A phenylalanine sits amid the helical surface of this target, an SRA1/Sec31 domain-containing protein from Glomeromycetes, with a methionine and a leucine nearby and charged side chains around them. The binder is a nanobody. Every structure and binding effect described here comes from computer prediction, not experiment.

Target sequence: MTVETKLTDFRTATITQHWNDPPQKIFIKADDGYDRLDSYQIRLILEKILENCKNNSMVSDKRMVTDSEKRLALLFERLEKEQISESILGRLCKMCEYIKENDFTNALTIHSNLMTTDFENEGKWLLGIKRLLDLCKKKLESK

Starting nanobody: EVQLVESGGGVVQPGGSLRLSCVASRIDISDYIMAWYRQTPGNQRDWLATIDDGGDKYYADSVKGRFTVSRDNAKNTVYLQMNSLRPEDTALYYCRDFDDDYWGQGTLVTVSS

Modelled complex:
């Protein structure tokens, strides 16, 4: 069966590219009944936007991006130590869903809500996210 | 070390206005996130307003629309403009360097007839 060798079979290669789908364990970790992102997925989304800003930022924005990186590290440490309350985590998850869709206006609305209710304990990393979202929104609007 | 000195507190009638000032030393506040808090006896300090290094402003719901935070980086000073004051606004008001967690000694605001 020489056809089974699949020497030039684009269909097989395309089907094999299903291995590039998100890891199955991510969906398993997210099945806690709310259809929400877990802490690992939140981190991946925020790290991606941070790296995009680092790679595309103008010299004038470099200090803000560097500061945002430091502030996000505070969030990631608190996520790893499970120090983020369920209420905050739910809103953070929804904000990250908007970020994935490039809907930075709605992401900033959730951010503003978190600032109003949780500034004391979460303000340092919230302000880091704010800077990144403003940069992304400005880039999207400039076309 | 950072030093923050608040001023502008005093006694006013309900409906009145005051402007608080916070003069910083040993930092250039242009790079810093600055915040205002207040405290009544026996209670924790309540967050009121924040101004970031880019000039964006955030307010607690209790003061939104009545209080305005601002900065004058050339004078190394942060302000809190308080309008439509109520007896419930009577408190000791603090300025905070939010990034490094330095606090001023506070300025007393009393709102009474």
């Amino acid at each position: 069966m020489t056809v089974e060798t699949k020497l030039t079979d684009f269909r097989t290669a395309t089907i094999t590219q299903h291995w590039n789908d998100p890891p199955q364990k991510i969906f398993i970790k997210a099945d806690d009944g709310y259809d929400r992102l877990d802490s690992y997925q939140i981190r991946l989304i925020l790290e991606k936007i941070l790296e995009n800003c680092k790679n595309n930022s103008m010299v004038s924005d470099k200090r803000m991006v560097t500061d945002s990186e430091k502030r996000l590290a505070l969030l990631f440490e608190r996520l790893e130590k499970e120090q983020i309350s369920e209420s905050i985590l739910g809103r953070l998850c929804k904000m990250c869903e908007y970020i994935k869709e490039n809907d930075f206006t709605n992401a900033l609305t959730i951010h503003s809500n978190l600032m109003t209710t949780d500034f004391e304990n979460e303000g340092k990393w919230l302000l880091g996210i704010k800077r990144l979202l403003d940069l992304c929104k400005k880039k999207l609007e400039s076309k | 070390e950072v030093q923050l000195v608040e001023s502008g507190g005093g006694v006013v009638q309900p409906g009145g206005s005051l402007r608080l000032s916070c003069v910083a030393s040993r930092i250039d506040i242009s790079d810093y996130i600055m915040a205002w808090y207040r405290q009544t006896p026996g209670n924790q300090r309540d967050w009121l307003a924040t101004i970031d290094d880019g000039g964006d402003k955030y307010y607690a719901d209790s003061v939104k629309g009545r209080f305005t935070v601002s900065r004058d980086n050339a004078k190394n000073t942060v302000y809190l403009q308080m309008n439509s004051l109520r007896p419930e606004d009577t408190a000791l008001y603090y300025c905070r360097d939010f990034d490094d967690d330095y606090w001023g000694q506070g300025t007393l605001v009393t709102v009474s007839s």

Numbering runs sequentially along each chain, not by an antibody scheme. At the outset, the nanobody's Trp47, Thr50 and Phe98 gather around the target's Phe119, while its Ile33 and Tyr58 meet the target's Leu127. Its Arg96 pairs with the target's Glu120, and several of its aspartates pair with basic target residues. Each design changes the working design, the best nanobody so far, and is compared with it.

Problem. Suppose someone changes threonine 50 to isoleucine in CDR2 and phenylalanine 98 to tryptophan in CDR3. Would that be an upgrade for predicted binding?

Solution. No, a large downgrade. Ile50 still meets the target's Phe119, and Trp98 adds Leu127 to the old ring's contacts, but the binder's Asp101 loses its salt bridge to Lys124. The extra bulk may crowd the interface, though neither change can be blamed individually.

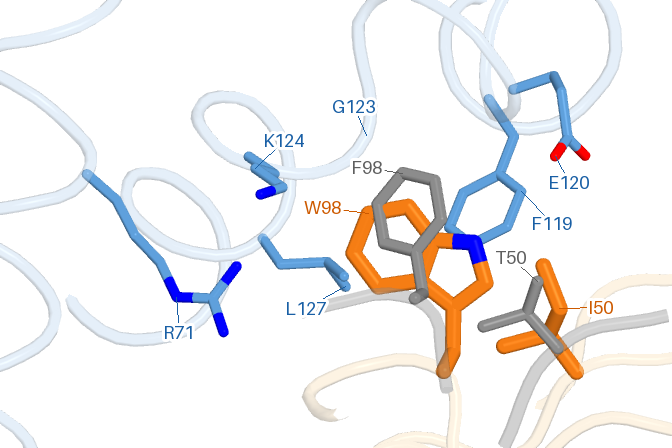
Threonine 50 to isoleucine and phenylalanine 98 to tryptophan near Phe119, Lys124 and Leu127, with old side chains gray, new ones orange and target residues blue. In every panel, a dashed line is a polar contact in that particular model; only those that persist from model to model count as bonds in the text.

Problem. Is the variant with isoleucine 33 to glutamate, in CDR1, a poorer binder than the working design?

Solution. No, it is predicted to be about equivalent. Glu33 keeps the contact with the target's Leu127 and adds salt bridges to Arg71 and Arg131. The cost of placing a charge beside a leucine may cancel their benefit.

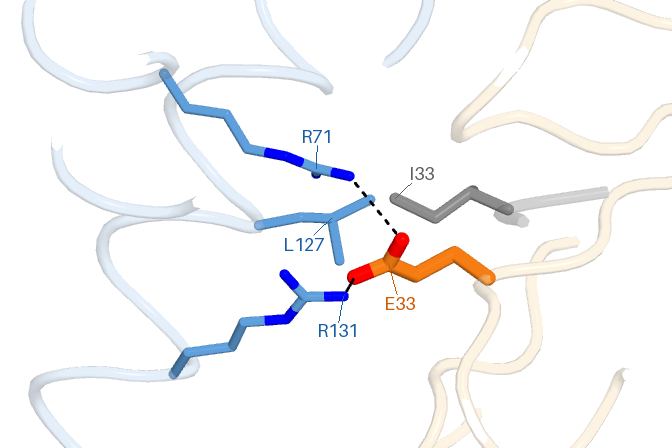
Isoleucine 33 to glutamate, with the target's Arg71, Leu127 and Arg131.

Problem. Is binding enhanced by changing phenylalanine 98 to isoleucine?

Solution. No, predicted binding is diminished. The ring lay against the target's Phe119, Gly123 and Lys124, whereas Ile98 makes only a backbone hydrogen bond to Arg71. The binder's Tyr37 also loses its packing against Glu120, and its Asp99 comes near the target's like-charged Asp67. A flat ring probably covers the surface around a glycine better than a short, branched chain.

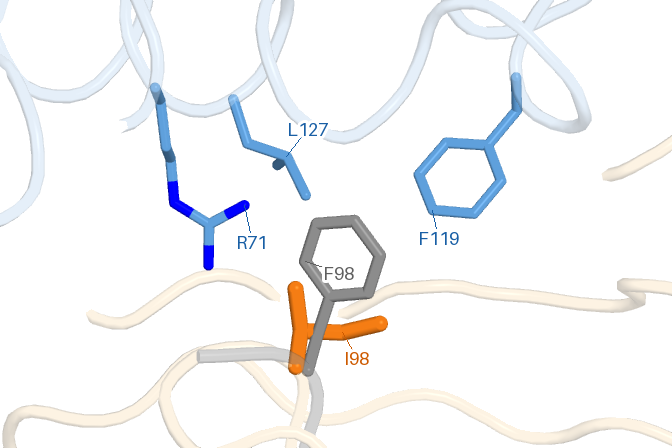
Phenylalanine 98 to isoleucine, with the old binder laid onto the new pose, near the target's Arg71, Phe119 and Leu127.

Problem. Is aspartate 52 to glutamate, in CDR2, an upgrade over the working design?

Solution. No, it is a sideways move in the prediction. Asp52 only grazes the target's Leu127. The longer Glu52 rests against Leu127 and Lys130 and forms a salt bridge with the lysine, but it also approaches the target's Asp134. Repulsion plausibly offsets the attraction.

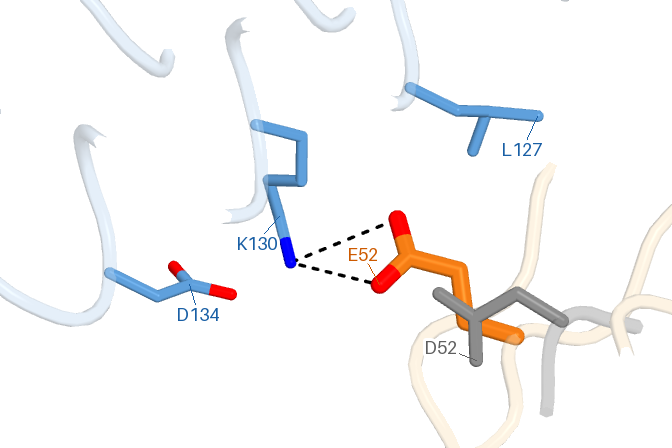
Aspartate 52 to glutamate, with the target's Leu127, Lys130 and Asp134.

Problem. Where does the variant with aspartate 31 to proline, in CDR1, stand relative to the working design?

Solution. About level in predicted binding. Asp31 brushes the target's Arg63, and Pro31 brushes Arg131 instead, so this position seems peripheral. The binder's Asp101 loses its bridge to Lys124 with no evident penalty, suggesting that this pair is dispensable.

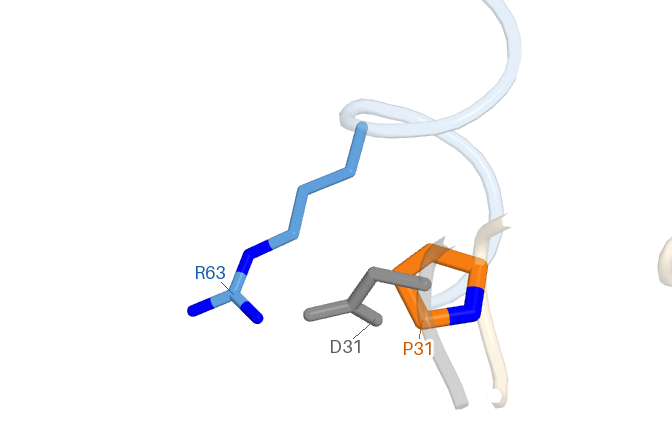
Aspartate 31 to proline, with the target's Arg63.

Problem. Suppose the changes are tyrosine 58 to proline in CDR2 and aspartate 99 to threonine in CDR3. Would binding be upgraded?

Solution. No, the prediction is a steep downgrade. Tyr58 spans the target's Met115 and Leu127, while Pro58 reaches only Met115. Thr99 trades a salt bridge with the target's Arg71 for a backbone hydrogen bond. Either loss could matter, and proline may also distort the strand.

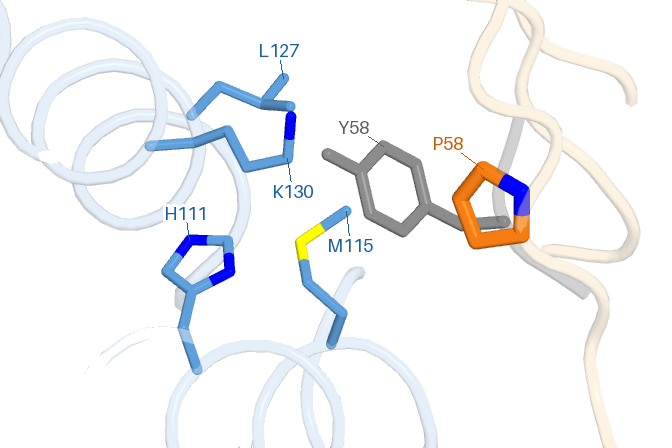
Tyrosine 58 to proline, with the target's His111, Met115, Leu127 and Lys130.

Problem. With only threonine 50 to leucine, is the nanobody a poorer binder than the working design?

Solution. Yes, it is predicted to be much poorer. Leu50 touches the target's Phe119 as threonine does, but the binder's Trp47 loses Thr116 and its Asp101 loses Lys124. Leucine usually suits an aromatic neighbour, so the likely trouble is space, which would also fit the earlier isoleucine result.

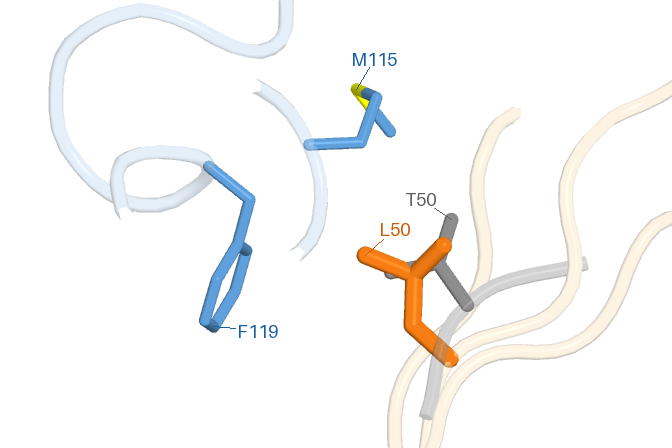
Threonine 50 to leucine, with the target's Met115 and Phe119.

Problem. Does tyrosine 58 to histidine enhance binding?

Solution. No, computed binding is greatly diminished. His58 retains the target's Met115 but not Leu127, and the binder's Tyr37 no longer lies against Glu120. Like proline, the smaller, more polar ring seems unable to cover the hydrophobic surface that tyrosine does.

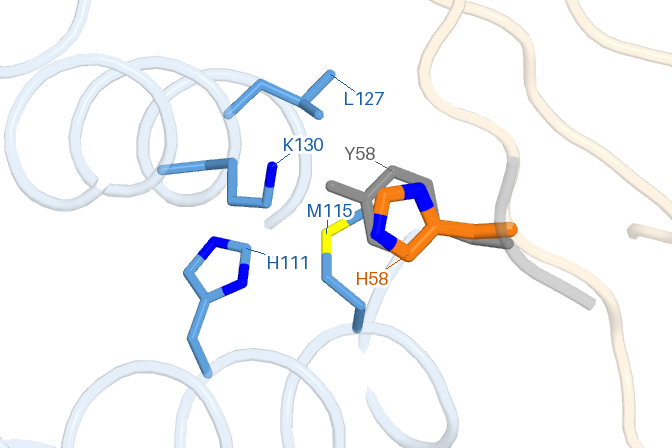
Tyrosine 58 to histidine, with the target's His111, Met115, Leu127 and Lys130.

Problem. Are arginine 96 to tryptophan and phenylalanine 98 to tryptophan, both in CDR3, together an upgrade?

Solution. No, they are a major predicted downgrade. The variant has no reliably modelled position on the target, so its contacts cannot be read. Tryptophan cannot reproduce Arg96's salt bridge to the target's Glu120, and the added bulk may not fit, but the individual effects are unknown.

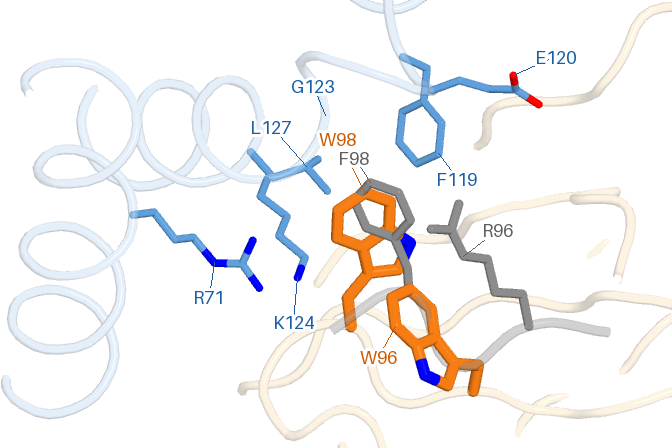
Arginine 96 to tryptophan and phenylalanine 98 to tryptophan, near the target's Phe119, Glu120 and Lys124.

Problem. Where does a variant with aspartate 52 to tryptophan in CDR2 and aspartate 101 to tyrosine in CDR3 stand?

Solution. Far behind the working design in predicted binding. Asp52 lightly touched the target's Leu127 and Asp101 paired with Lys124, but the new complex is too uncertain to interpret. That pair has been lost harmlessly before, so the bulky rings are the likelier suspects.

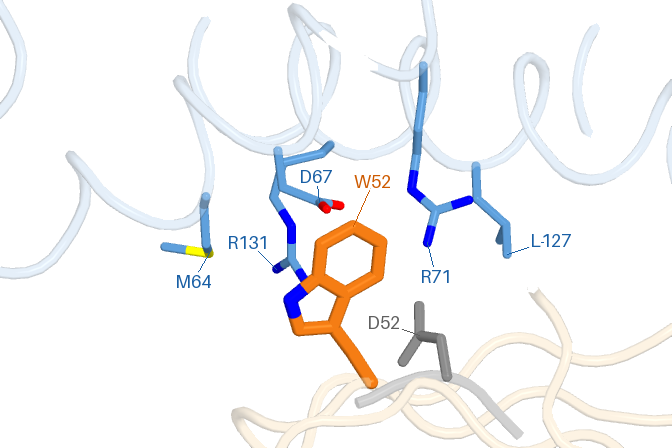
Aspartate 52 to tryptophan, with the target's Arg71, Leu127 and Arg131.

Problem. Suppose someone makes alanine 35 to phenylalanine in CDR1 and tyrosine 59 to aspartate in CDR2. Is that an upgrade for binding?

Solution. No, a severe downgrade is predicted. Ala35 and Tyr59 make only glancing contact with the target's Phe119 and Thr116, respectively, and the variant yields no trustworthy binding arrangement. A ring at position 35 may collide with Phe119, though Asp59 could also contribute.

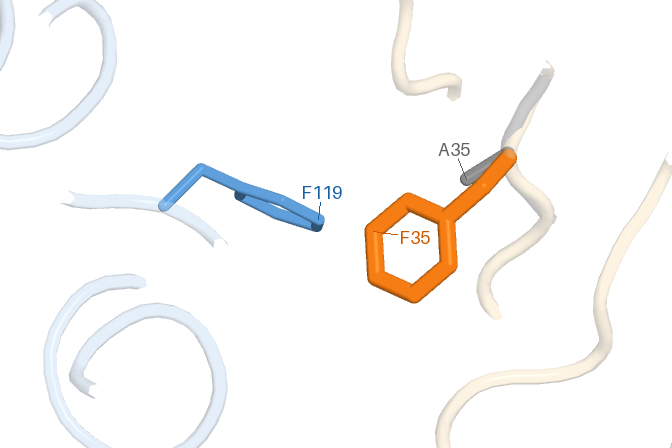
Alanine 35 to phenylalanine, with the variant laid onto the earlier design's pose, beside the target's Phe119.

Problem. Does alanine 35 to isoleucine, on its own, make a poorer binder?

Solution. Yes, a poorer one by prediction. Ile35 makes fuller contact with the target's Phe119, yet the binder's Tyr37 loses both its hydrogen bond and its packing with Glu120. Its Trp47 also leaves Thr116, and its Asp99 nears the target's Asp67. The larger side chain appears to gain a contact by displacing its neighbours.

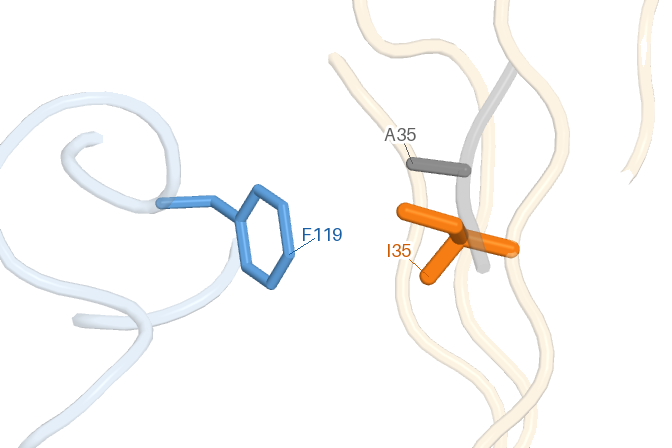
Alanine 35 to isoleucine, with the target's Phe119.

Problem. Is binding enhanced by isoleucine 33 to leucine together with aspartate 99 to glycine?

Solution. No, it is sharply diminished in the model. Leu33 keeps the target's Leu127 and adds Phe119, but Gly99 gives up the salt bridge and merely skims Arg71 and Lys124. Losing the acid and loosening CDR3 is a plausible cause, although the changes are not tested separately.

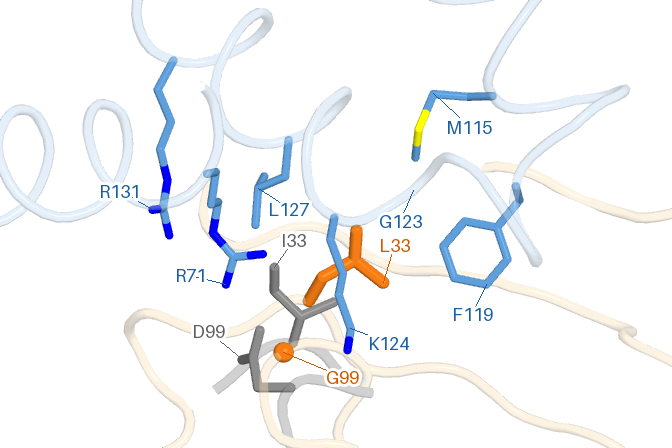
Isoleucine 33 to leucine and aspartate 99 to glycine, near the target's Arg71, Phe119, Lys124 and Leu127.

Problem. Is aspartate 52 to leucine with lysine 57 to threonine, both in CDR2, an upgrade over the working design?

Solution. Yes, it is a predicted upgrade, and this becomes the working design. Leu52 settles against the target's Leu127 and Lys130, while the binder's Asp101 again loses Lys124. Leucine offers glutamate's reach without a charge near the target's Asp134, which may explain the gain. Position 57 has no lasting target contact before or after, but its contribution cannot be excluded.

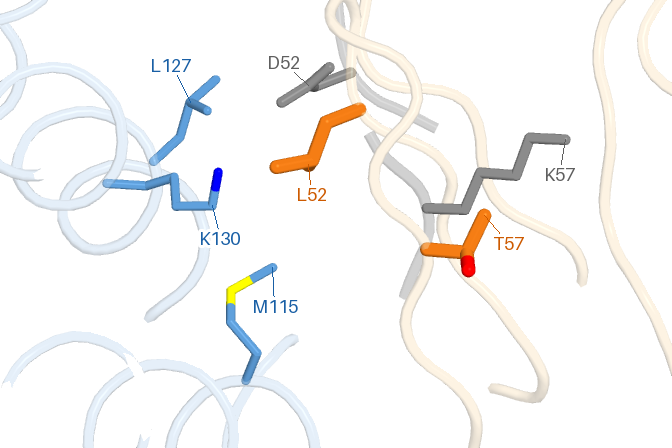
Aspartate 52 to leucine and lysine 57 to threonine, with the target's Met115, Leu127 and Lys130.

Problem. Where does glycine 54 to aspartate, in CDR2, stand relative to this new working design?

Solution. Ahead in predicted binding, so it is carried forward. Gly54 has no persistent target contact, whereas Asp54 forms a salt bridge with the target's Lys130. It also lies near Asp134, but here the attraction apparently outweighs the repulsion, perhaps because no existing contact is sacrificed.

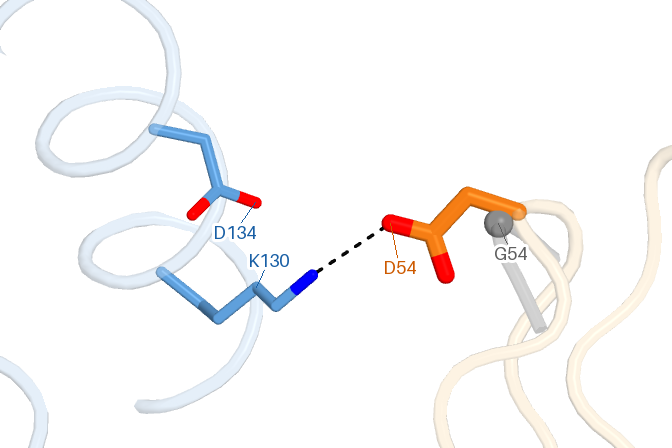
Glycine 54 to aspartate, with the target's Lys130 and Asp134.

Problem. Suppose someone adds serine 30 to arginine in CDR1 and aspartate 53 to proline in CDR2. Would that upgrade binding?

Solution. Yes, an upgrade is predicted, and both changes are kept. Position 30 makes no steady contact in either form. Pro53 exchanges a salt bridge with the target's Arg131 for packing against Leu127. The binder's Ile33 and Ala35 now press against Phe119 and its Leu52 reaches Met115, though its Phe98 loses contact with Leu127. Its Asp56 also escapes the repulsion of Asp134. Proline may seat the loop more snugly, but the credit belongs to the pair.

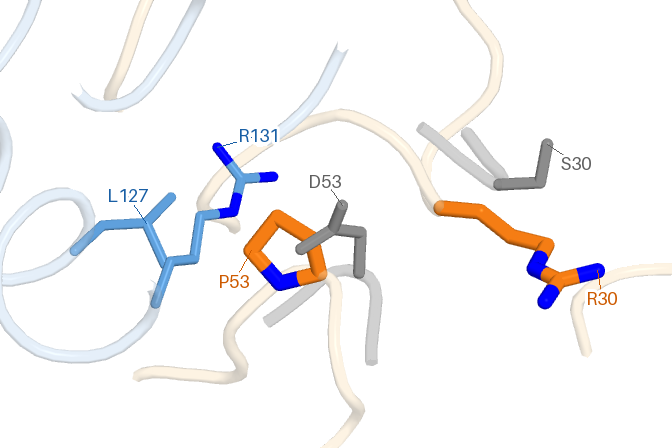
Serine 30 to arginine and aspartate 53 to proline, with the target's Leu127 and Arg131.

Problem. Is the variant with aspartate 99 to glutamate a poorer binder than the working design?

Solution. No, its expected binding is about the same, and the working design keeps Asp99. Both acids form a salt bridge with the target's Arg71 and a backbone hydrogen bond to Lys124. Charge seems to matter more here than length.

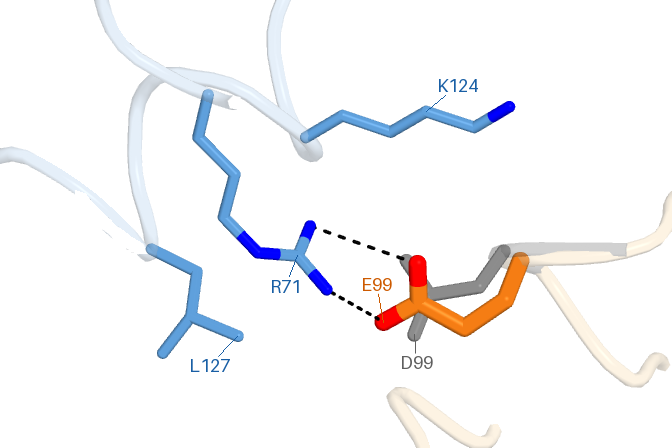
Aspartate 99 to glutamate, with the target's Arg71, Lys124 and Leu127.

The best design overall carries serine 30 to arginine, aspartate 52 to leucine, aspartate 53 to proline, glycine 54 to aspartate and lysine 57 to threonine. It is predicted to bind far better than the starting nanobody, with a confidently modelled interface.

Final nanobody: EVQLVESGGGVVQPGGSLRLSCVASRIDIRDYIMAWYRQTPGNQRDWLATILPDGDTYYADSVKGRFTVSRDNAKNTVYLQMNSLRPEDTALYYCRDFDDDYWGQGTLVTVSS

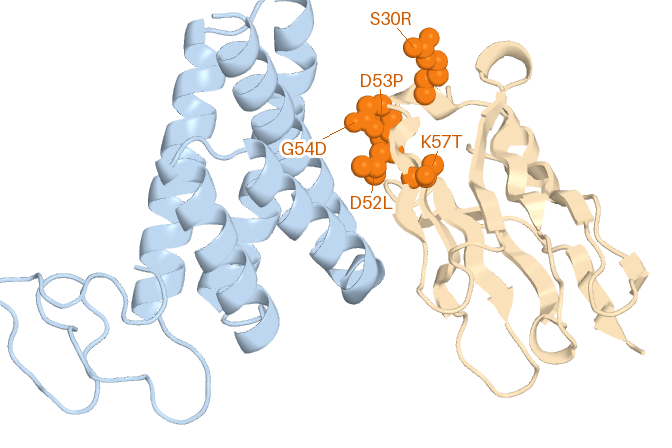
The whole final complex, with the target pale blue, the binder pale orange and side chains that differ from the start as orange spheres.

The predictions favor a close hydrophobic fit over the target's Met115, Phe119 and Leu127. On the binder, that means keeping Phe98 and Tyr58 as rings, with Trp47 alongside, and small side chains at 35 and 50. Leu52 and Pro53 appear to suit Leu127, although each arrives with a second change.

Around this core, the predictions favor binder acids at 54 and 56 facing the target's Lys130, an acid at 99 facing Arg71, and Arg96 and Tyr37 facing Glu120. They disfavor added bulk beside Phe119 and smaller replacements for the rings at 58 and 98. Extra salt bridges are no guarantee, since acids at 33 and 52, beside the target's Leu127, bring no predicted gain.